# Reshaping a minibinder for ribosome-binding factor A

The binder covers a surface of Bacteroidota ribosome-binding factor A where helices and loops flank a set of strands. One end of this surface offers a hydrophobic patch, while the other is polar and charged. The binder itself is a helical protein of 88 residues.

Target: MAAGSRQKKYSSLLQKDLSEIFQKQMANAFGKAFITITDVEVSPDLSFAKIYLSLMLSDKPSETLEMIRERKSEIRKHLGNRIGKQVRIVPEIAFFIDDTLEKASRMEDILSKLEIPPEEEEEEDDENNED

Starting design: SKARRIYRKMMRKIKRLVRKFERNNPEFSYDDLMRLLDKIQDIFFEFQERVDEDDEEYDDLLKDLIRSAFIFLHRIEKKMKRRNKKSQ

Here is the predicted structure of the unmutated complex.
């Protein structure tokens, strides 16, 4: 496990602490939404982090994202209070929507409505066992 | 590996929790769903507590756990959105 280990540990720390901030310290601060962090990408110098979010139960996900972005300084202040003794400098953070889960679910819905013939399922059983 | 064993245990907890929720709450409220989501988030936290952060599979297994859970939860969310449309 080589040079990327520090980035992984930092990413895990941010994911855990930011998740607790959204769930506890800033619960309901962003309207009707359940906010989950699905990925954190930390820069090599540990000065910057991209925070990818899944926004469930939000009627207007893009508006929820903008509410989160507008309060970035407040979120970062909570983060600093939690990890300030563990790190020298609290990283800058930026928030993005992770739409890969919604795209995967939408594709699954489309495929189920096409009602692919049952005979194809028999051929896929062997593929699952091979790997 | 220990990490994959914990992942499978957490996934079984999630599947059981979702199945029990659907069976026992056919007309669930928004608050019921929020409580389910909080419990599932707690399972993600449990994975993070029990799996060593230095484990090579930590990041991949955590991402898989979250993504798999949300496939189940998307189905439940659609049921609520369909009901909300009827009441509006």
């Amino acid at each position: 496990m080589a040079a990327g280990s520090r980035q992984k540990k930092y990413s895990s720390l941010l994911q855990k602490d930011l998740s607790e901030i959204f769930q506890k310290q800033m619960a309901n601060a962003f309207g009707k939404a359940f906010i989950t962090i699905t990925d954190v990408e930390v820069s090599p110098d540990l000065s910057f982090a991209k925070i990818y979010l899944s926004l469930m139960l939000s009627d207007k996900p893009s508006e929820t994202l903008e509410m989160i972005r507008e309060r970035k300084s407040e979120i970062r202040k909570h983060l600093g209070n939690r990890i300030g003794k563990q790190v020298r400098i609290v990283p800058e953070i930026a928030f993005f929507i992770d739409d890969t889960l919604e795209k995967a679910s939408r594709m699954e819905d489309i495929l189920s409505k096409l009602e692919i013939p049952p005979e194809e399922e028999e051929e896929e059983d062997d593929e699952n066992n091979e790997d | 590996s220990k990490a994959r064993r914990i992942y499978r245990k957490m996934m079984r907890k999630i599947k059981r929790l979702v199945r029990k929720f659907e069976r026992n709450n056919p007309e669930f409220s928004y608050d019921d769903l929020m409580r389910l989501l909080d419990k599932i988030q707690d399972i993600f936290f449990e994975f993070q507590e029990r799996v060593d952060e230095d484990d090579e599979e930590y990041d991949d297994l955590l991402k898989d756990l979250i993504r798999s859970a949300f496939i189940f939860l998307h189905r439940i969310e659609k049921k609520m959105k369909r009901r909300n449309k009827k009441s509006q």

All structures and changes in binding described here are computed, and none is confirmed by measurement. Each trial alters the reference, meaning the best design so far, and its replacements carry forward only if they improve on it.

## Trial 1

Is the predicted effect of Q41L+R67G on affinity positive, negative, or null?

Strongly negative. In the reference, Q41 on binder helix 2 grazes target S19, Q23, F34 and T36, while R67 on helix 3 rests against target L101. The variant has no reliable modelled placement. Glycine may weaken the helix, or leucine may suit its partly polar surroundings poorly, but the two effects cannot be separated.

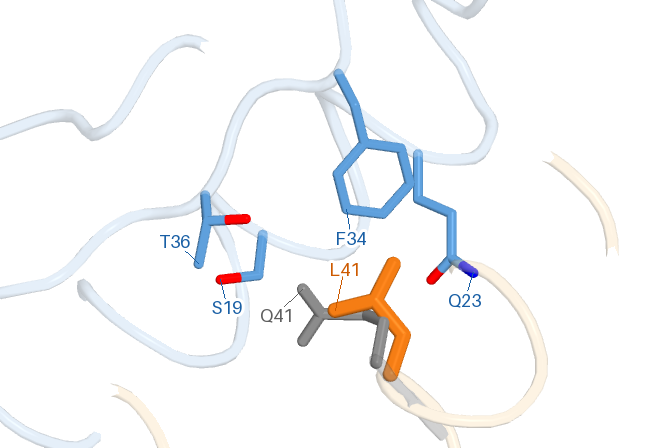
Q41L overlaid on the reference pose near target S19, Q23, F34 and T36, with the old side chain gray, the new one orange and target residues blue. Throughout, dashed lines are the polar contacts of just the one model drawn; the discussion ignores those that don't recur across predictions.

## Trial 2

Is Q48M+L62I predicted to be an improvement on the reference?

No, roughly equal. On binder helix 2, methionine trades Q48's hydrogen bond to target Q15 for packing against target K16, possibly an even exchange. On helix 3, position 62 only brushes target Q15 with either side chain.

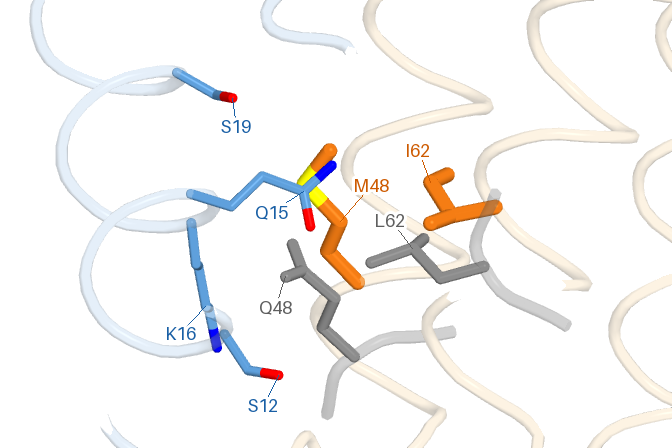
Q48M+L62I beside target S12, Q15, K16 and S19.

## Trial 3

How does Y58F+L73A compare with the reference?

It probably matches it. On binder helix 3, position 58 keeps its faint contact with target S12, while alanine gives up most of L73's packing against target M56. That packing seems dispensable here.

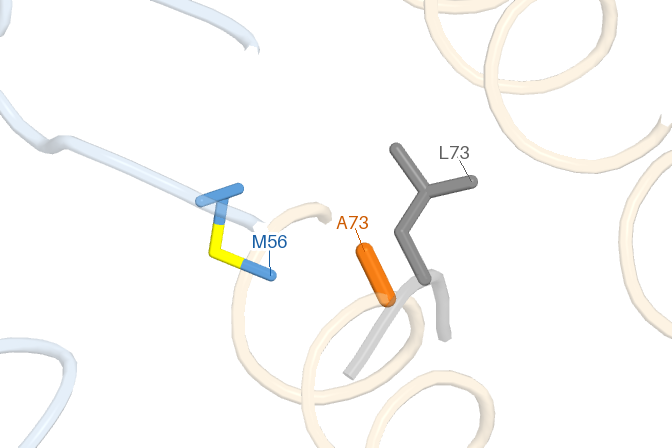
L73A beside target M56.

## Trial 4

Does Y58F alone undermine what the reference does well?

No, it is predicted to keep pace. The binder shifts, and the ring that skimmed target S12 now lies against it. The tyrosine hydroxyl appears to add little in this design.

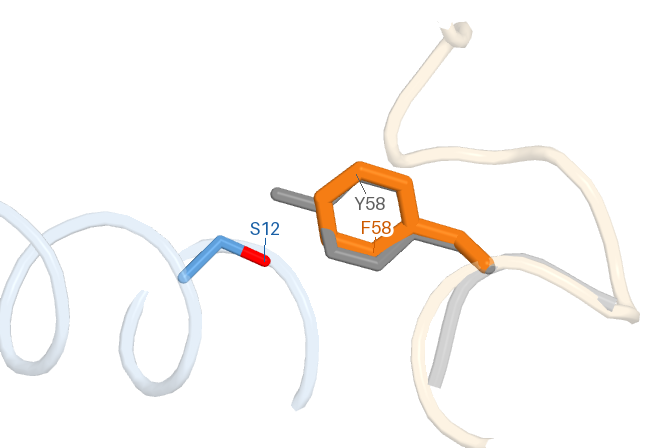
Y58F near target S12, with the old binder overlaid on the new pose.

## Trial 5

Is the D38Y+E56N variant expected to hold onto the target as well as before?

Yes, just as well. Tyrosine on binder helix 2 packs against target Q23 and F34, which aspartate hardly reaches. Loop position 56 stays at the fringe of target K8. The added packing brings no evident benefit in this pair.

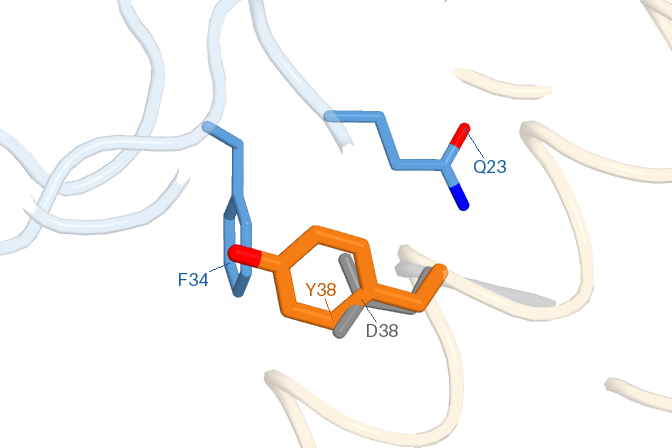
D38Y near target Q23 and F34, with the old binder overlaid on the new pose.

## Trial 6

Is E77D an upgrade in predicted binding?

No, it's a sideways move. The shorter acid on binder helix 3 loses packing against target L57, but still meets target M56 and hydrogen-bonds to the L57 backbone. Those remaining contacts may be enough.

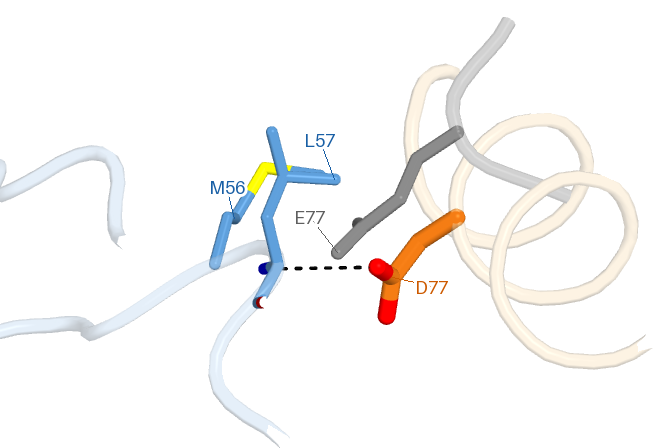
E77D beside target M56 and L57.

## Trial 7

Is the computed effect of L37V+Q41Y on affinity positive, negative, or null?

Negative. On binder helix 2, L37 originally nestles against target F34 and L57, and Q41 lightly touches the adjoining surface. No dependable complex emerges for the variant. Valine may fall short of the hydrophobic patch, or tyrosine may crowd the interface.

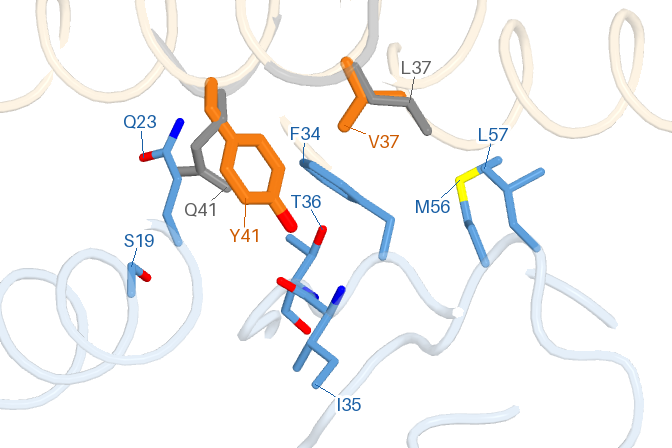
L37V+Q41Y overlaid on the reference pose near target S19, Q23, F34, T36 and L57.

## Trial 8

Would D59S be a predicted improvement on the reference?

No, about equal. Aspartate on binder helix 3 grazes target K8 and S12, whereas serine settles against K8. Elsewhere, binder R67 gains a salt bridge to target D39, yet the new contacts yield no net gain.

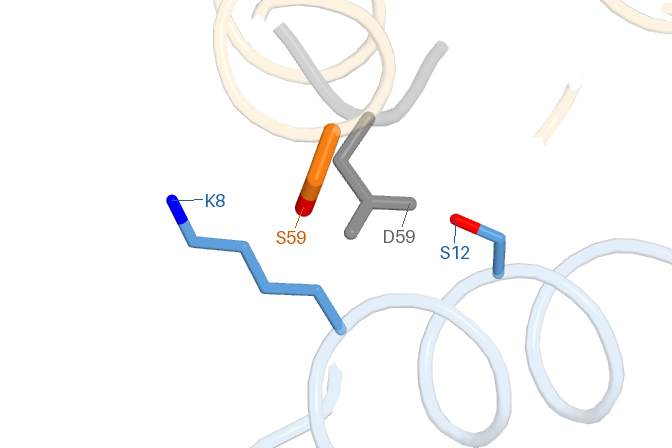
D59S beside target K8 and S12.

## Trial 9

How does I66V+L73Y fare against the reference?

It probably underperforms. On binder helix 3, I66 originally skims target Q15 and strand residues T36, I37 and T38, while L73 leans on target M56. The variant cannot be placed with confidence, so contacts do not reveal which replacement is responsible.

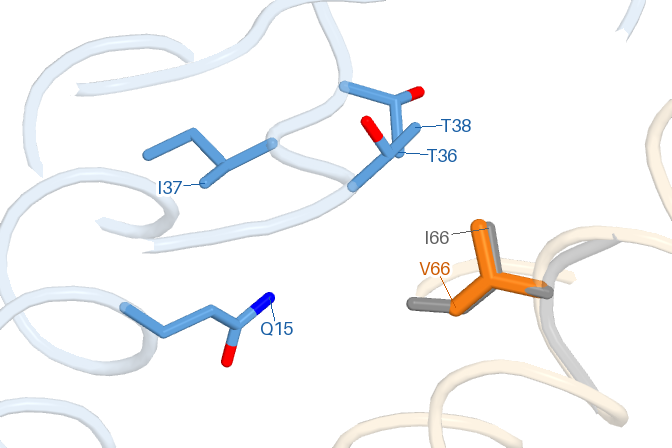
I66V overlaid on the reference pose near target Q15, T36, I37 and T38.

## Trial 10

Does L37W undermine the reference's predicted binding?

Yes, it does. Leucine on binder helix 2 fits against target F34 and L57, but with tryptophan the modelled arrangement becomes uncertain. Both are hydrophobic, so this patch probably cares about size and shape too.

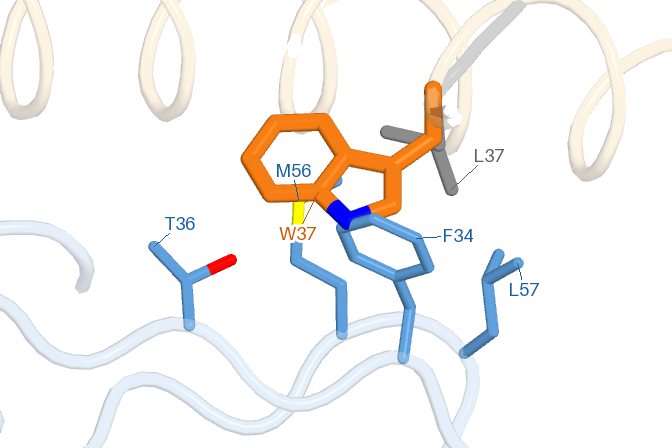
L37W overlaid on the reference pose near target F34, T36, M56 and L57.

## Trial 11

Does the L62Y+K78M variant still hold on as well in the model?

Yes, just as well. On binder helix 3, tyrosine makes fuller contact with target Q15, while methionine forfeits K78's salt bridge to target D109. The binder shifts, and gains may offset losses.

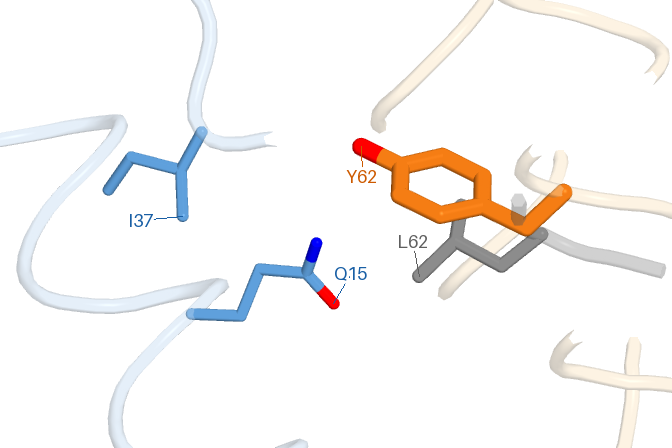
L62Y beside target Q15 and I37.

## Trial 12

Is R67I a predicted upgrade over the reference?

No, it's a sideways move, and the starting design remains the reference. Both side chains on binder helix 3 lie against target L101, suggesting that this contact relies on carbon atoms more than on charge.

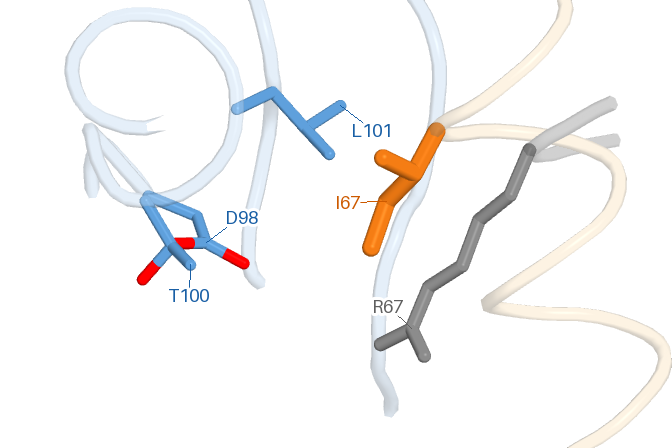
R67I beside target D98, T100 and L101.

## Trial 13

Is the modelled effect of F45T on affinity positive, negative, or null?

Negative. Phenylalanine on binder helix 2 covers target helix residues S19 and E20, whereas threonine finds no lasting contact. The binder shifts, and its F70 leaves target T36. The broad ring at position 45 probably helps seat the binder.

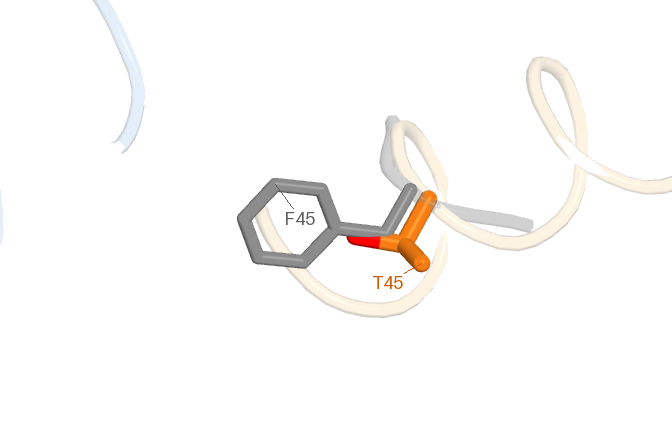
F45T with the old binder overlaid on the new pose and no target residue close enough to draw.

## Trial 14

Is D59R predicted to improve on the reference?

Yes, and it becomes the new reference. Where aspartate only brushes target K8 and S12, arginine reaches from binder helix 3 to a target strand, forming a salt bridge with D39 and a hydrogen bond to the V40 backbone. Since serine here makes no clear difference, length and positive charge probably matter more than removing the acid.

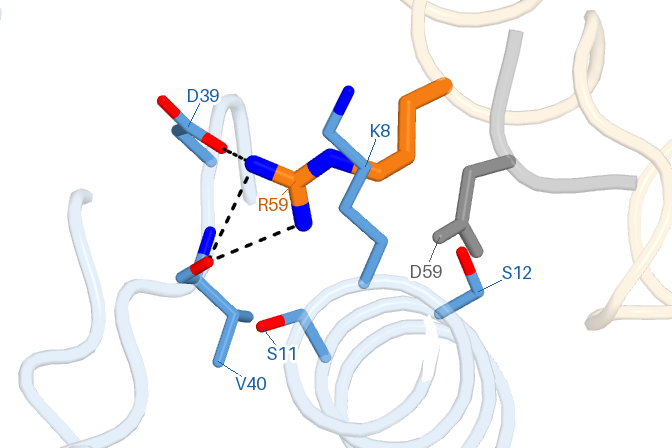
D59R beside target K8, S11, S12, D39 and V40.

## Trial 15

How does E53P+F70L compare with the reference carrying D59R?

It probably outperforms it, and both replacements carry forward. Proline in the binder's loop gives up E53's contact with target S12. On helix 3, F70 spreads across target F34, S54, M56, L101 and E102, while leucine sits against T36 and L101. The binder shifts, bringing its Y30 and M34 against target L57. A smaller side chain or a stiffer loop may allow better seating, but neither can take sole credit.

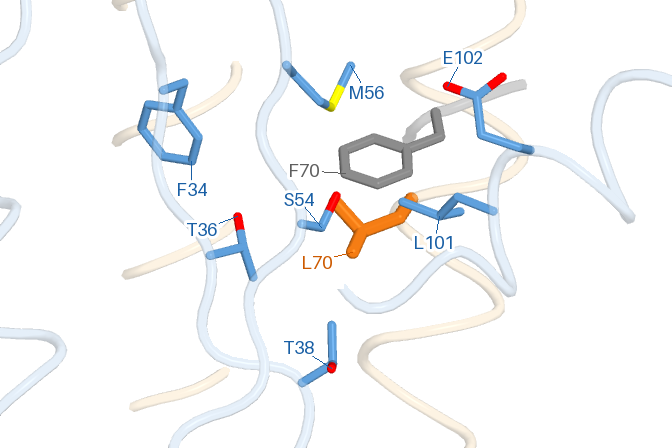
F70L among target F34, T36, T38, S54, M56, L101 and E102.

## Trial 16

Does M34R+R67I undermine what the updated reference does well?

No, it is predicted to build on it, and both replacements stay. On binder helix 2, methionine packs against target F34 and L57; arginine keeps the F34 contact and hydrogen-bonds to the backbone of target A27. On helix 3, R67 by now only grazes target T100, L101 and A104, while isoleucine packs against T38 and T100. R67I alone is neutral in trial 12, but the design has since changed, so the gain belongs to the pair.

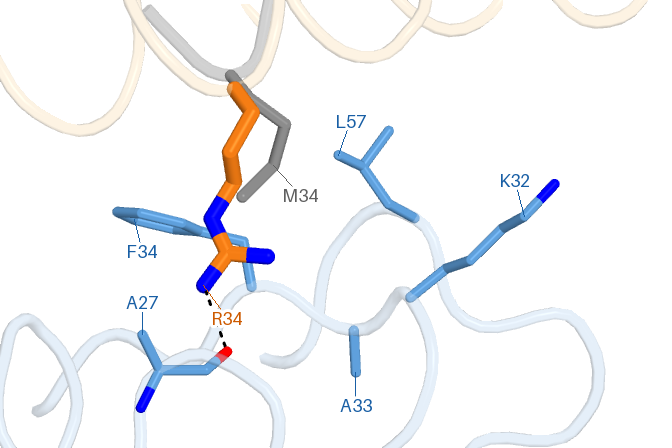
M34R beside target A27, K32, A33, F34 and L57.

## What does this target want from a binder?

The best design carries M34R+E53P+D59R+R67I+F70L and is predicted to be far better than the starting design.

Final design: SKARRIYRKMMRKIKRLVRKFERNNPEFSYDDLRRLLDKIQDIFFEFQERVDPDDEEYRDLLKDLIISALIFLHRIEKKMKRRNKKSQ

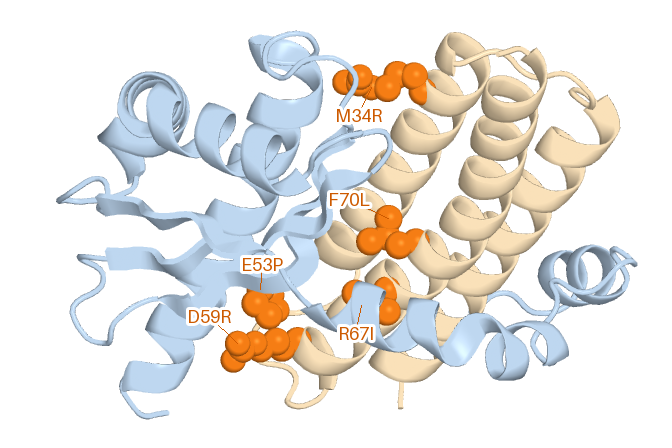
The final complex, with the target pale blue, the binder pale orange and the replaced side chains as orange spheres.

The predictions favor a well-fitted hydrophobic center. The clearest cases are leucine at binder position 37, against target F34 and L57, and phenylalanine at 45, across target K16, S19 and E20. Medium-sized aliphatic side chains at binder positions 67 and 70 suit the surface around target T36, T38, T100 and L101, although their gains come only in paired trials.

Around that center, the predictions favor arginine at binder position 59, which in the final model pairs with the acidic target residues D39 and E41. Arginine at binder position 34, reaching the target backbone, and proline at 53, against target K9 and S12, also belong to favorable pairs.

They argue against bulky tryptophan at binder position 37, small threonine at 45, and the combinations Q41L+R67G, L37V+Q41Y and I66V+L73Y. Binder positions 38, 48, 56, 58, 62, 77 and 78 tolerate the replacements tried, but even added packing there brings no predicted gain.